Substitutions in a nanobody against a Thermocladium HEPN domain protein

The binder covers a mixed surface on a HEPN domain-containing protein from Thermocladium: one face of a helix, the neighbouring strands and several loops rich in acidic residues. It is a 112-residue nanobody, numbered sequentially rather than by an antibody scheme. All structures are predicted, and every binding outcome is computed from them rather than measured.

Target sequence: MVRCELEYVNAVRSKIGFDVPPIEEEGTMDEENCFAYAGIYLLGDIYVVYMKDEERVCIEEASTIDEAREVAKRFVKSIC

Starting binder: EVQLVESGGGLVQAGGSLRLSCVASGITYFHFEYAWYRQPPGNERDWVATIVGGQTAYADSVKGRFTVSRDNAKNTLYLQMNSLEPEDTATYYCWDFFRRIWGQGTLVTVSS

Predicted starting complex, target first:
């Protein structure tokens, strides 16, 4: 389930830690007209897919790494 | 290469105000997710405020006193700090969530 409320996103990020790198990431960091990024984080025994474009930041939880990868790929593809 | 440079810190009396600036250089897009953090002496960095798109969020300790804003034409992020308290004393950093880079920091000292 995708959540894009900034207070919710910040609460999840605080649990992960601000300097913790993603275990996997997808998308572009430097393209001028198509910014779409997804990072996968581990929080306890769940995966957190952190997704962003130029306008918003969203989170979706996944129970397996394969599910998280599909969420990340689908997000980036839907924008680019 | 991308750099963030904070400025505007200094010594101020309790109840006073300061406006911090964070200038981003070497980037084409400044619209993404940026935040202010602060590190009190001898403590960990704490989140202060976040801005992404037209949305803002604040830590409870600064709500109503601090305002984050930006000027995309100048690639500059601002933090307006009002009603400053001695507990606001810290080095203030801006953070680019997309590129995972920090600025060098600007020291704010609030005296009683």
């Amino acid at each position: 389930m995708v959540r894009c409320e900034l207070e919710y996103v910040n609460a999840v990020r605080s649990k992960i830690g601000f300097d913790v790198p993603p275990i996997e990431e997808e998308g572009t960091m430097d393209e001028e007209n198509c910014f779409a990024y997804a990072g996968i984080y581990l929080l306890g025994d769940i995966y957190v897919v952190y997704m962003k474009d130029e306008e918003r930041v969203c989170i979706e939880e996944a129970s397996t790494i394969d599910e998280a990868r599909e969420v990340a790929k689908r997000f980036v593809k839907s924008i680019c | 290469e991308v750099q963030l440079v904070e400025s505007g810190g200094g010594l101020v009396q309790a109840g006073g105000s300061l406006r911090l600036s964070c200038v981003a250089s070497g980037i084409t897009y400044f619209h993404f997710e940026y935040a202010w953090y602060r590190q009190p002496p001898g403590n960990e960095r704490d989140w202060v405020a976040t801005i992404v798109g037209g949305q803002t969020a604040y830590a409870d300790s600064v709500k109503g006193r601090f305002t984050v804003s930006r000027d995309n034409a100048k690639n500059t992020l601002y933090l307006q700090m009002n009603s400053l308290e001695p507990e606001d004393t810290a080095t203030y950093y801006c953070w680019d969530f997309f590129r995972r880079i920090w600025g060098q920091g600007t020291l704010v000292t609030v005296s009683s």

At the start, binder Glu33 forms a salt bridge with target Arg13 and a hydrogen bond to target Tyr50. Aromatic side chains from CDR1 and CDR3 gather around target Phe35, while framework residues cover target Phe18.

Trial 1. In the model, p.Tyr29Leu renders the binder no more or less sticky toward the target. This CDR1 tyrosine rests on target Phe35, whereas leucine finds no steady partner. Other contacts shift, including the loss of a salt bridge from binder Arg100 to target Glu25, so neither interaction looks essential. The starting design remains the running best.

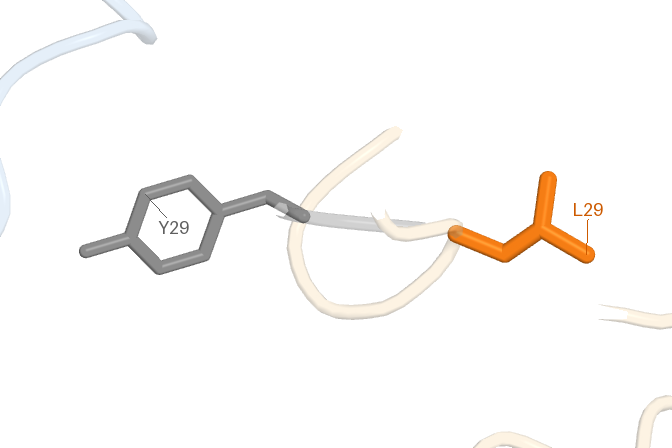
p.Tyr29Leu, with the old binder laid onto the new pose, the old side chain gray and the new one orange; target residues, blue in other close-ups, are too distant to be drawn. Only one of the repeated predictions is pictured each time, with dashes for its possible hydrogen bonds; a bond that most other predictions lack is treated as absent in the text.

Trial 2. Predicted engagement of the target by the p.Val52Tyr/p.Phe97Asp variant persists essentially unchanged. In CDR2, valine touches target Leu6 and Arg56; tyrosine lies along target Lys52 and Glu55 to Val57, hydrogen bonding to the backbone of Asp53 and Arg56. In CDR3, aspartate replaces packing against target Arg13 with salt bridges to Arg13 and Lys52. The gains may only offset the lost packing, and the pair is not kept.

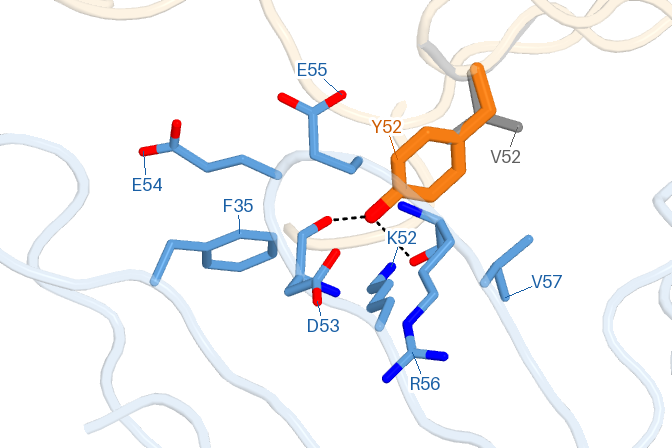
p.Val52Tyr beside target Phe35 and the stretch from Lys52 to Val57.

Trial 3. As a variant of the running best, p.Trp95Met is predicted to be about as effective a binder. The CDR3 tryptophan only grazes target Phe18 and Asp19, and methionine likewise just brushes Phe18. There seems to be little to gain or lose in this exchange, and tryptophan stays.

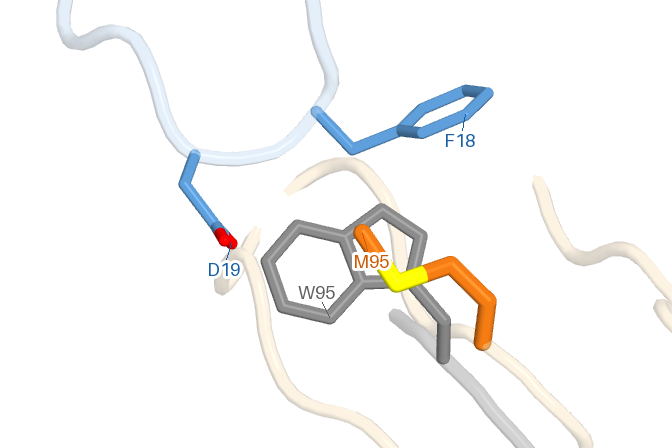
p.Trp95Met near target Phe18 and Asp19.

Trial 4. The substitution p.Glu33Met pushes predicted binding downward. Methionine lacks the carboxylate with which this CDR1 position engages target Arg13 and Tyr50. The variant cannot be placed reliably on the target, so losing those bonds is only a plausible cause. It is set aside.

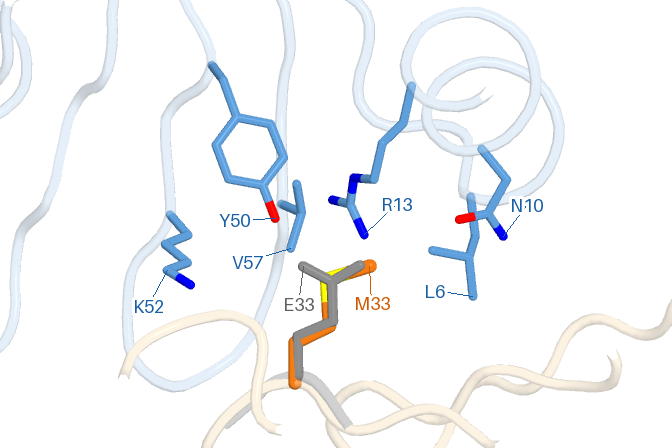
p.Glu33Met laid onto the earlier design's pose, with target residues including Arg13, Tyr50 and Val57.

Trial 5. There is reason to expect that p.Glu33Ala makes binding weaker. Alanine removes both the charge facing target Arg13 and the reach toward Tyr50 and Val57, and again no dependable pose emerges. With long and short neutral replacements both faring worse, this design appears to rely on the acid, which stays.

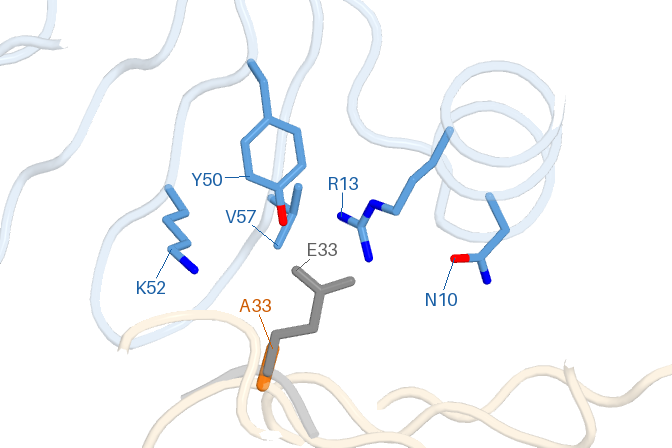
p.Glu33Ala laid onto the earlier design's pose, among target Asn10, Arg13, Tyr50, Lys52 and Val57.

Trial 6. With p.Phe32Tyr/p.Phe97Tyr in place, computed binding stays level. Binder residue 32 in CDR1 leaves target Phe35, Asp53 and Glu54 for Met29. Binder residue 97 still leans on target Arg13 but loses its backbone hydrogen bond to Lys52. Neither added hydroxyl finds a hydrogen-bond partner on the target, and neither substitution is kept.

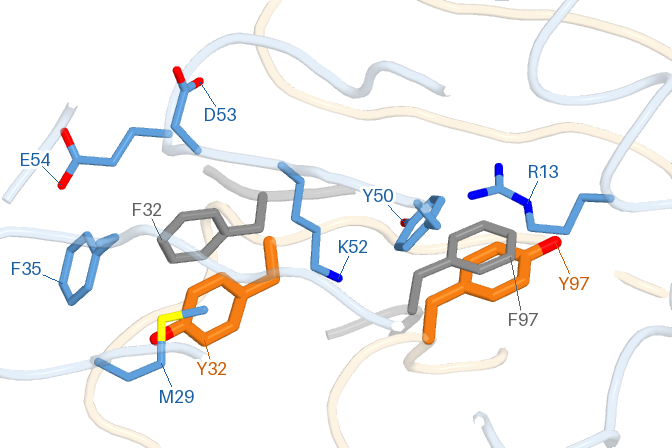
p.Phe32Tyr/p.Phe97Tyr with target residues including Arg13, Met29, Phe35 and Lys52.

Trial 7. As modelled, p.Glu33Asp leaves the binder about as sticky as before. The shorter acid gives up contact with target Val57 but preserves the salt bridge to Arg13 and the hydrogen bond to Tyr50. In this background the carboxylate seems to matter more than side-chain length. The running best is unchanged.

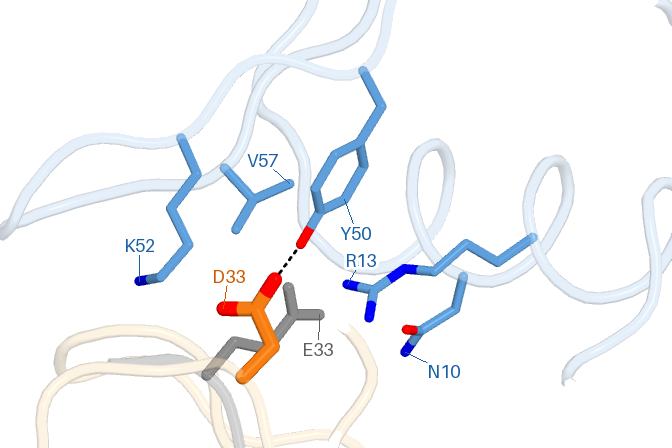
p.Glu33Asp among target Asn10, Arg13, Tyr50, Lys52 and Val57.

Trial 8. Predicted engagement by the p.Thr56Ile/p.Phe97Thr variant wanes. Binder Thr56 in CDR2 hardly reaches target Leu6, while binder Phe97 lies against target Arg13, making the missing ring the likelier cause. However, the variant has no trustworthy pose and the two effects cannot be separated. Both substitutions are dropped.

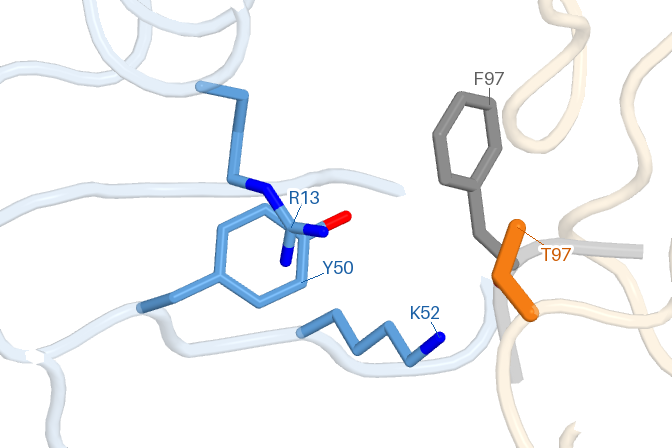
p.Phe97Thr with target Arg13, Tyr50 and Lys52.

Trial 9. Compared with the running best, p.Val52Tyr/p.Phe98Asp is predicted to be a stronger binder. Tyrosine again reaches beyond valine's contacts, covering target Lys52 and Glu54 to Val57 and bonding to the Asp53 backbone. In CDR3, residue 98 trades packing on target Met29, Phe35, Tyr37 and Lys52 for a salt bridge with that lysine. Comparison with trial 2 suggests that an acid suits binder position 98 better than 97, although neither substitution is tested alone. The pair becomes the running best.

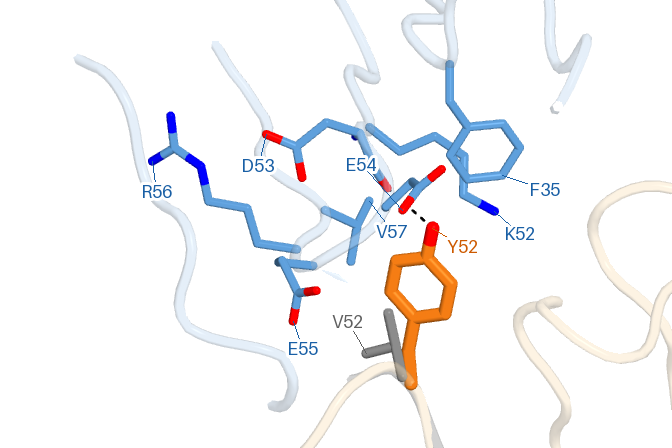
p.Val52Tyr with target Phe35 and residues Lys52 through Val57.

Trial 10. The substitution p.Glu33Leu pushes computed binding sharply upward. Glutamate at this stage pairs with target Arg13 and Lys52 and hydrogen bonds to Tyr50; leucine simply packs against the Tyr50 ring. Binder Tyr37 gains hydrogen bonds to target Asn10 and Ser14, and binder His31 gains a backbone hydrogen bond to target Lys52. Why does this differ from trials 4 and 5? Binder Asp98 may now supply the negative charge this basic patch needs, making a second acid costly to bury. Leucine's shape may also matter, since it is untested in the earlier background. It is carried forward.

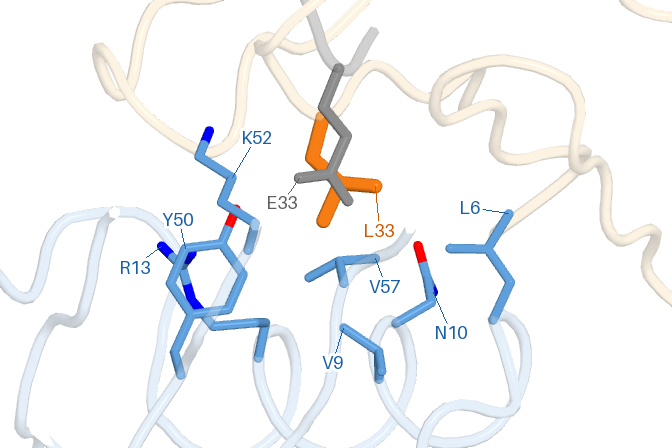
p.Glu33Leu with target residues including Asn10, Arg13, Tyr50 and Lys52.

Trial 11. There is reason to expect that p.Phe32Trp/p.Thr56Lys makes binding neither stronger nor weaker. Phenylalanine now only skims target Lys52, and tryptophan reaches target Met29 without evident benefit. Lysine, like threonine before it, sits at the fringe of target Leu6. The pair is not kept.

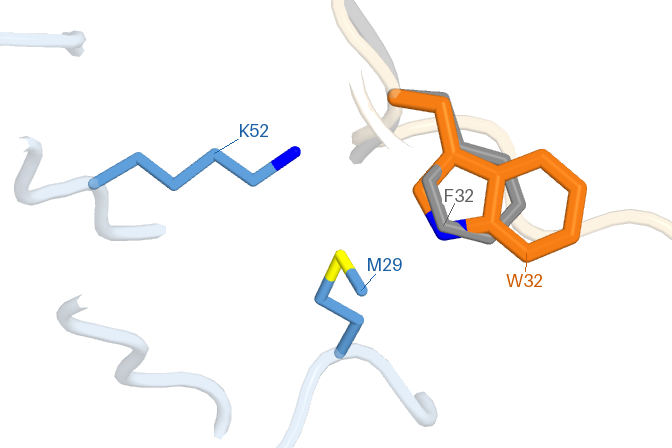
p.Phe32Trp near target Met29 and Lys52.

Trial 12. With p.His31Met/p.Asp98Tyr in place, predicted binding falls steeply. Binder His31 packs against target Phe35 and Glu54, while binder Asp98 bonds to target Tyr50 and Lys52. The variant has no reliable placement. Removing the remaining acid at this basic patch is a reasonable explanation, but the histidine replacement may contribute. The running best stands.

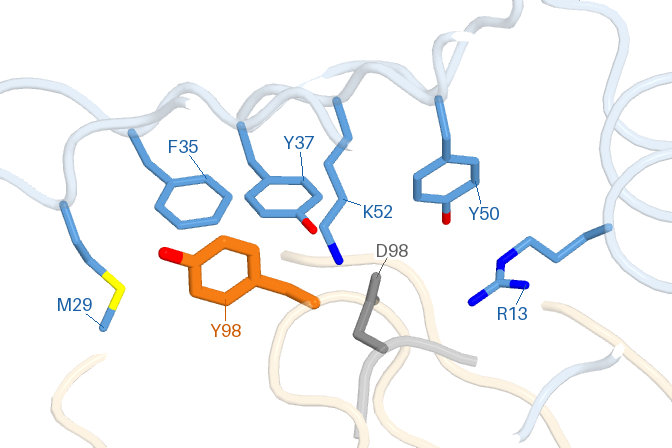
p.Asp98Tyr among target Arg13, Met29, Phe35, Tyr37, Tyr50 and Lys52.

Trial 13. In the prediction, p.Phe97Val renders the binder far less sticky. Valine retains the backbone hydrogen bond to target Arg13 but loses the ring's packing against Asn10 and Arg13. Binder Tyr37 also loses its hydrogen bond to target Asn10. A broad side chain appears to cover this helix face as a small branched one cannot, and phenylalanine stays.

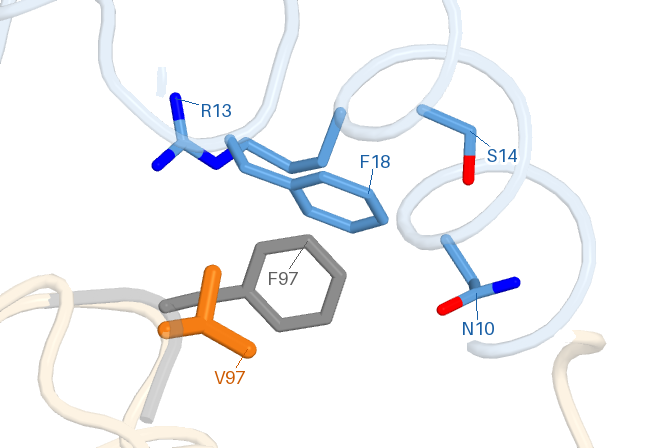
p.Phe97Val beside target Asn10, Arg13, Ser14 and Phe18.

Trial 14. Modelled engagement by the p.Arg100Ile variant wanes. The long CDR3 arginine lies against target Asp19 and Pro21, whereas isoleucine scarcely reaches that loop. Binder Tyr37, Trp47 and Phe97 also lose contacts with the target helix. Arginine makes no salt bridge here, so its reach may matter as much as its charge. It is retained.

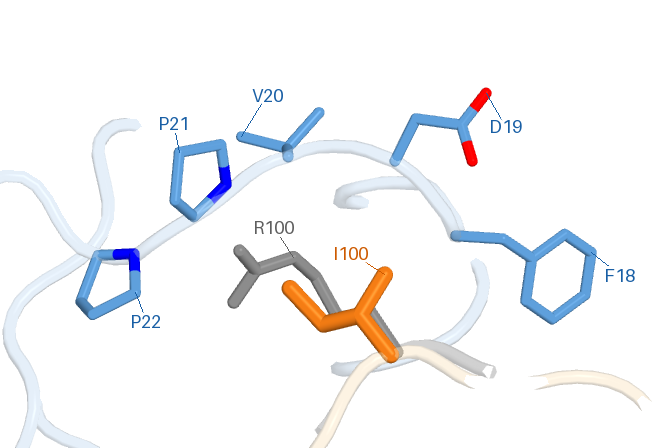
p.Arg100Ile with target residues Phe18 through Pro22.

Trial 15. As a variant of the running best, p.His31Asn/p.Phe32Gly is expected to bind more strongly. Asparagine keeps histidine's contact with target Phe35 and its backbone hydrogen bond to Lys52, leaves Glu54, and adds hydrogen bonds to target Glu31 and the Met29 backbone. Binder Tyr29 now settles against target Asp30 and Glu31, hydrogen bonding to Asp30. Binder residue 32 makes little contact before or after, though glycine may give CDR1 freedom to fit this loop. The contributions are not separable, and both substitutions are carried forward.

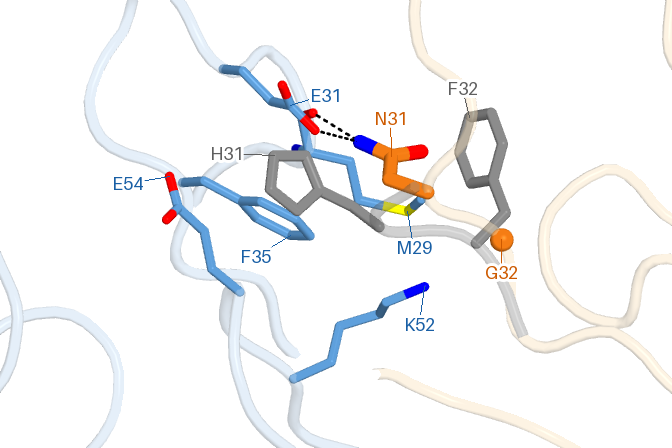
p.His31Asn/p.Phe32Gly among target Met29, Glu31, Phe35, Lys52 and Glu54.

Trial 16. Together, p.Gly32Gln/p.Thr50Gly push predicted binding downward. Glutamine adds a hydrogen bond to target Lys52, and binder Asp98 gains a salt bridge to target Arg13. Against that, removing the CDR2 threonine sacrifices packing on target Leu6 and Asn10 and a hydrogen bond to Asn10, while CDR1 loses its bonds to target Met29 and Asp30. The losses apparently outweigh the gains, and either substitution could be responsible. Neither is kept.

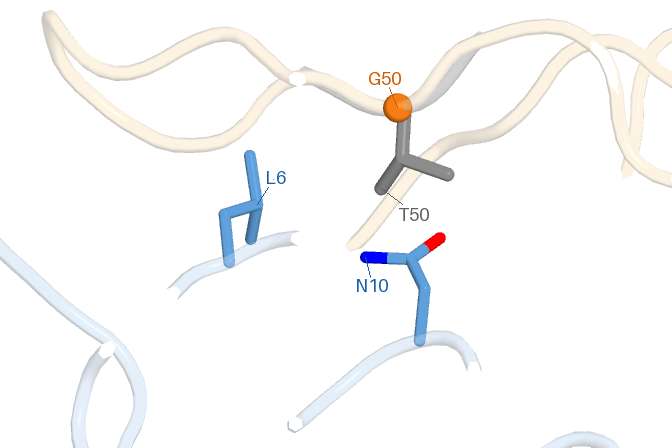
p.Thr50Gly near target Leu6 and Asn10.

The overall best is the design from trial 15, p.His31Asn/p.Phe32Gly/p.Glu33Leu/p.Val52Tyr/p.Phe98Asp. It is predicted to bind far better than the start, and its interface is modelled with confidence.

Final binder: EVQLVESGGGLVQAGGSLRLSCVASGITYFNGLYAWYRQPPGNERDWVATIYGGQTAYADSVKGRFTVSRDNAKNTLYLQMNSLEPEDTATYYCWDFDRRIWGQGTLVTVSS

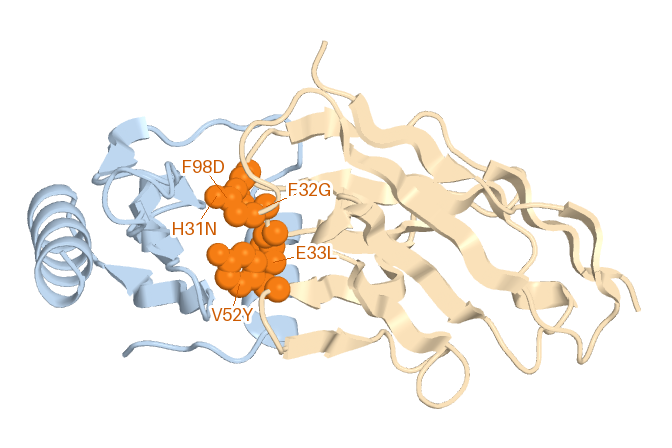
The whole final complex, with the target pale blue, the binder pale orange and side chains that differ from the start as orange spheres.

Around target Tyr50 and Lys52, the predictions favor an acid with a hydrophobic neighbour: binder Asp98 and Leu33. Along the target helix they favor an aromatic ring at binder position 97, accompanied by hydrogen bonds from binder Tyr37, Trp47 and Thr50. The target loops are met by binder Tyr52 at the Asp53 turn, the long Arg100 over target Asp19 and Pro21, and the compact Asn31 and Gly32 pair near target Met29 to Glu31. Binder aromatics, including Tyr37 and Trp102 from the framework, cover target Phe18.

The predictions argue against a small branched residue at binder position 97, shortening Arg100 to isoleucine, and leaving both positions 33 and 98 without an acid. They also show no gain from the variants with larger rings at binder position 32, and extra salt bridges do not reliably help when packing is lost in exchange.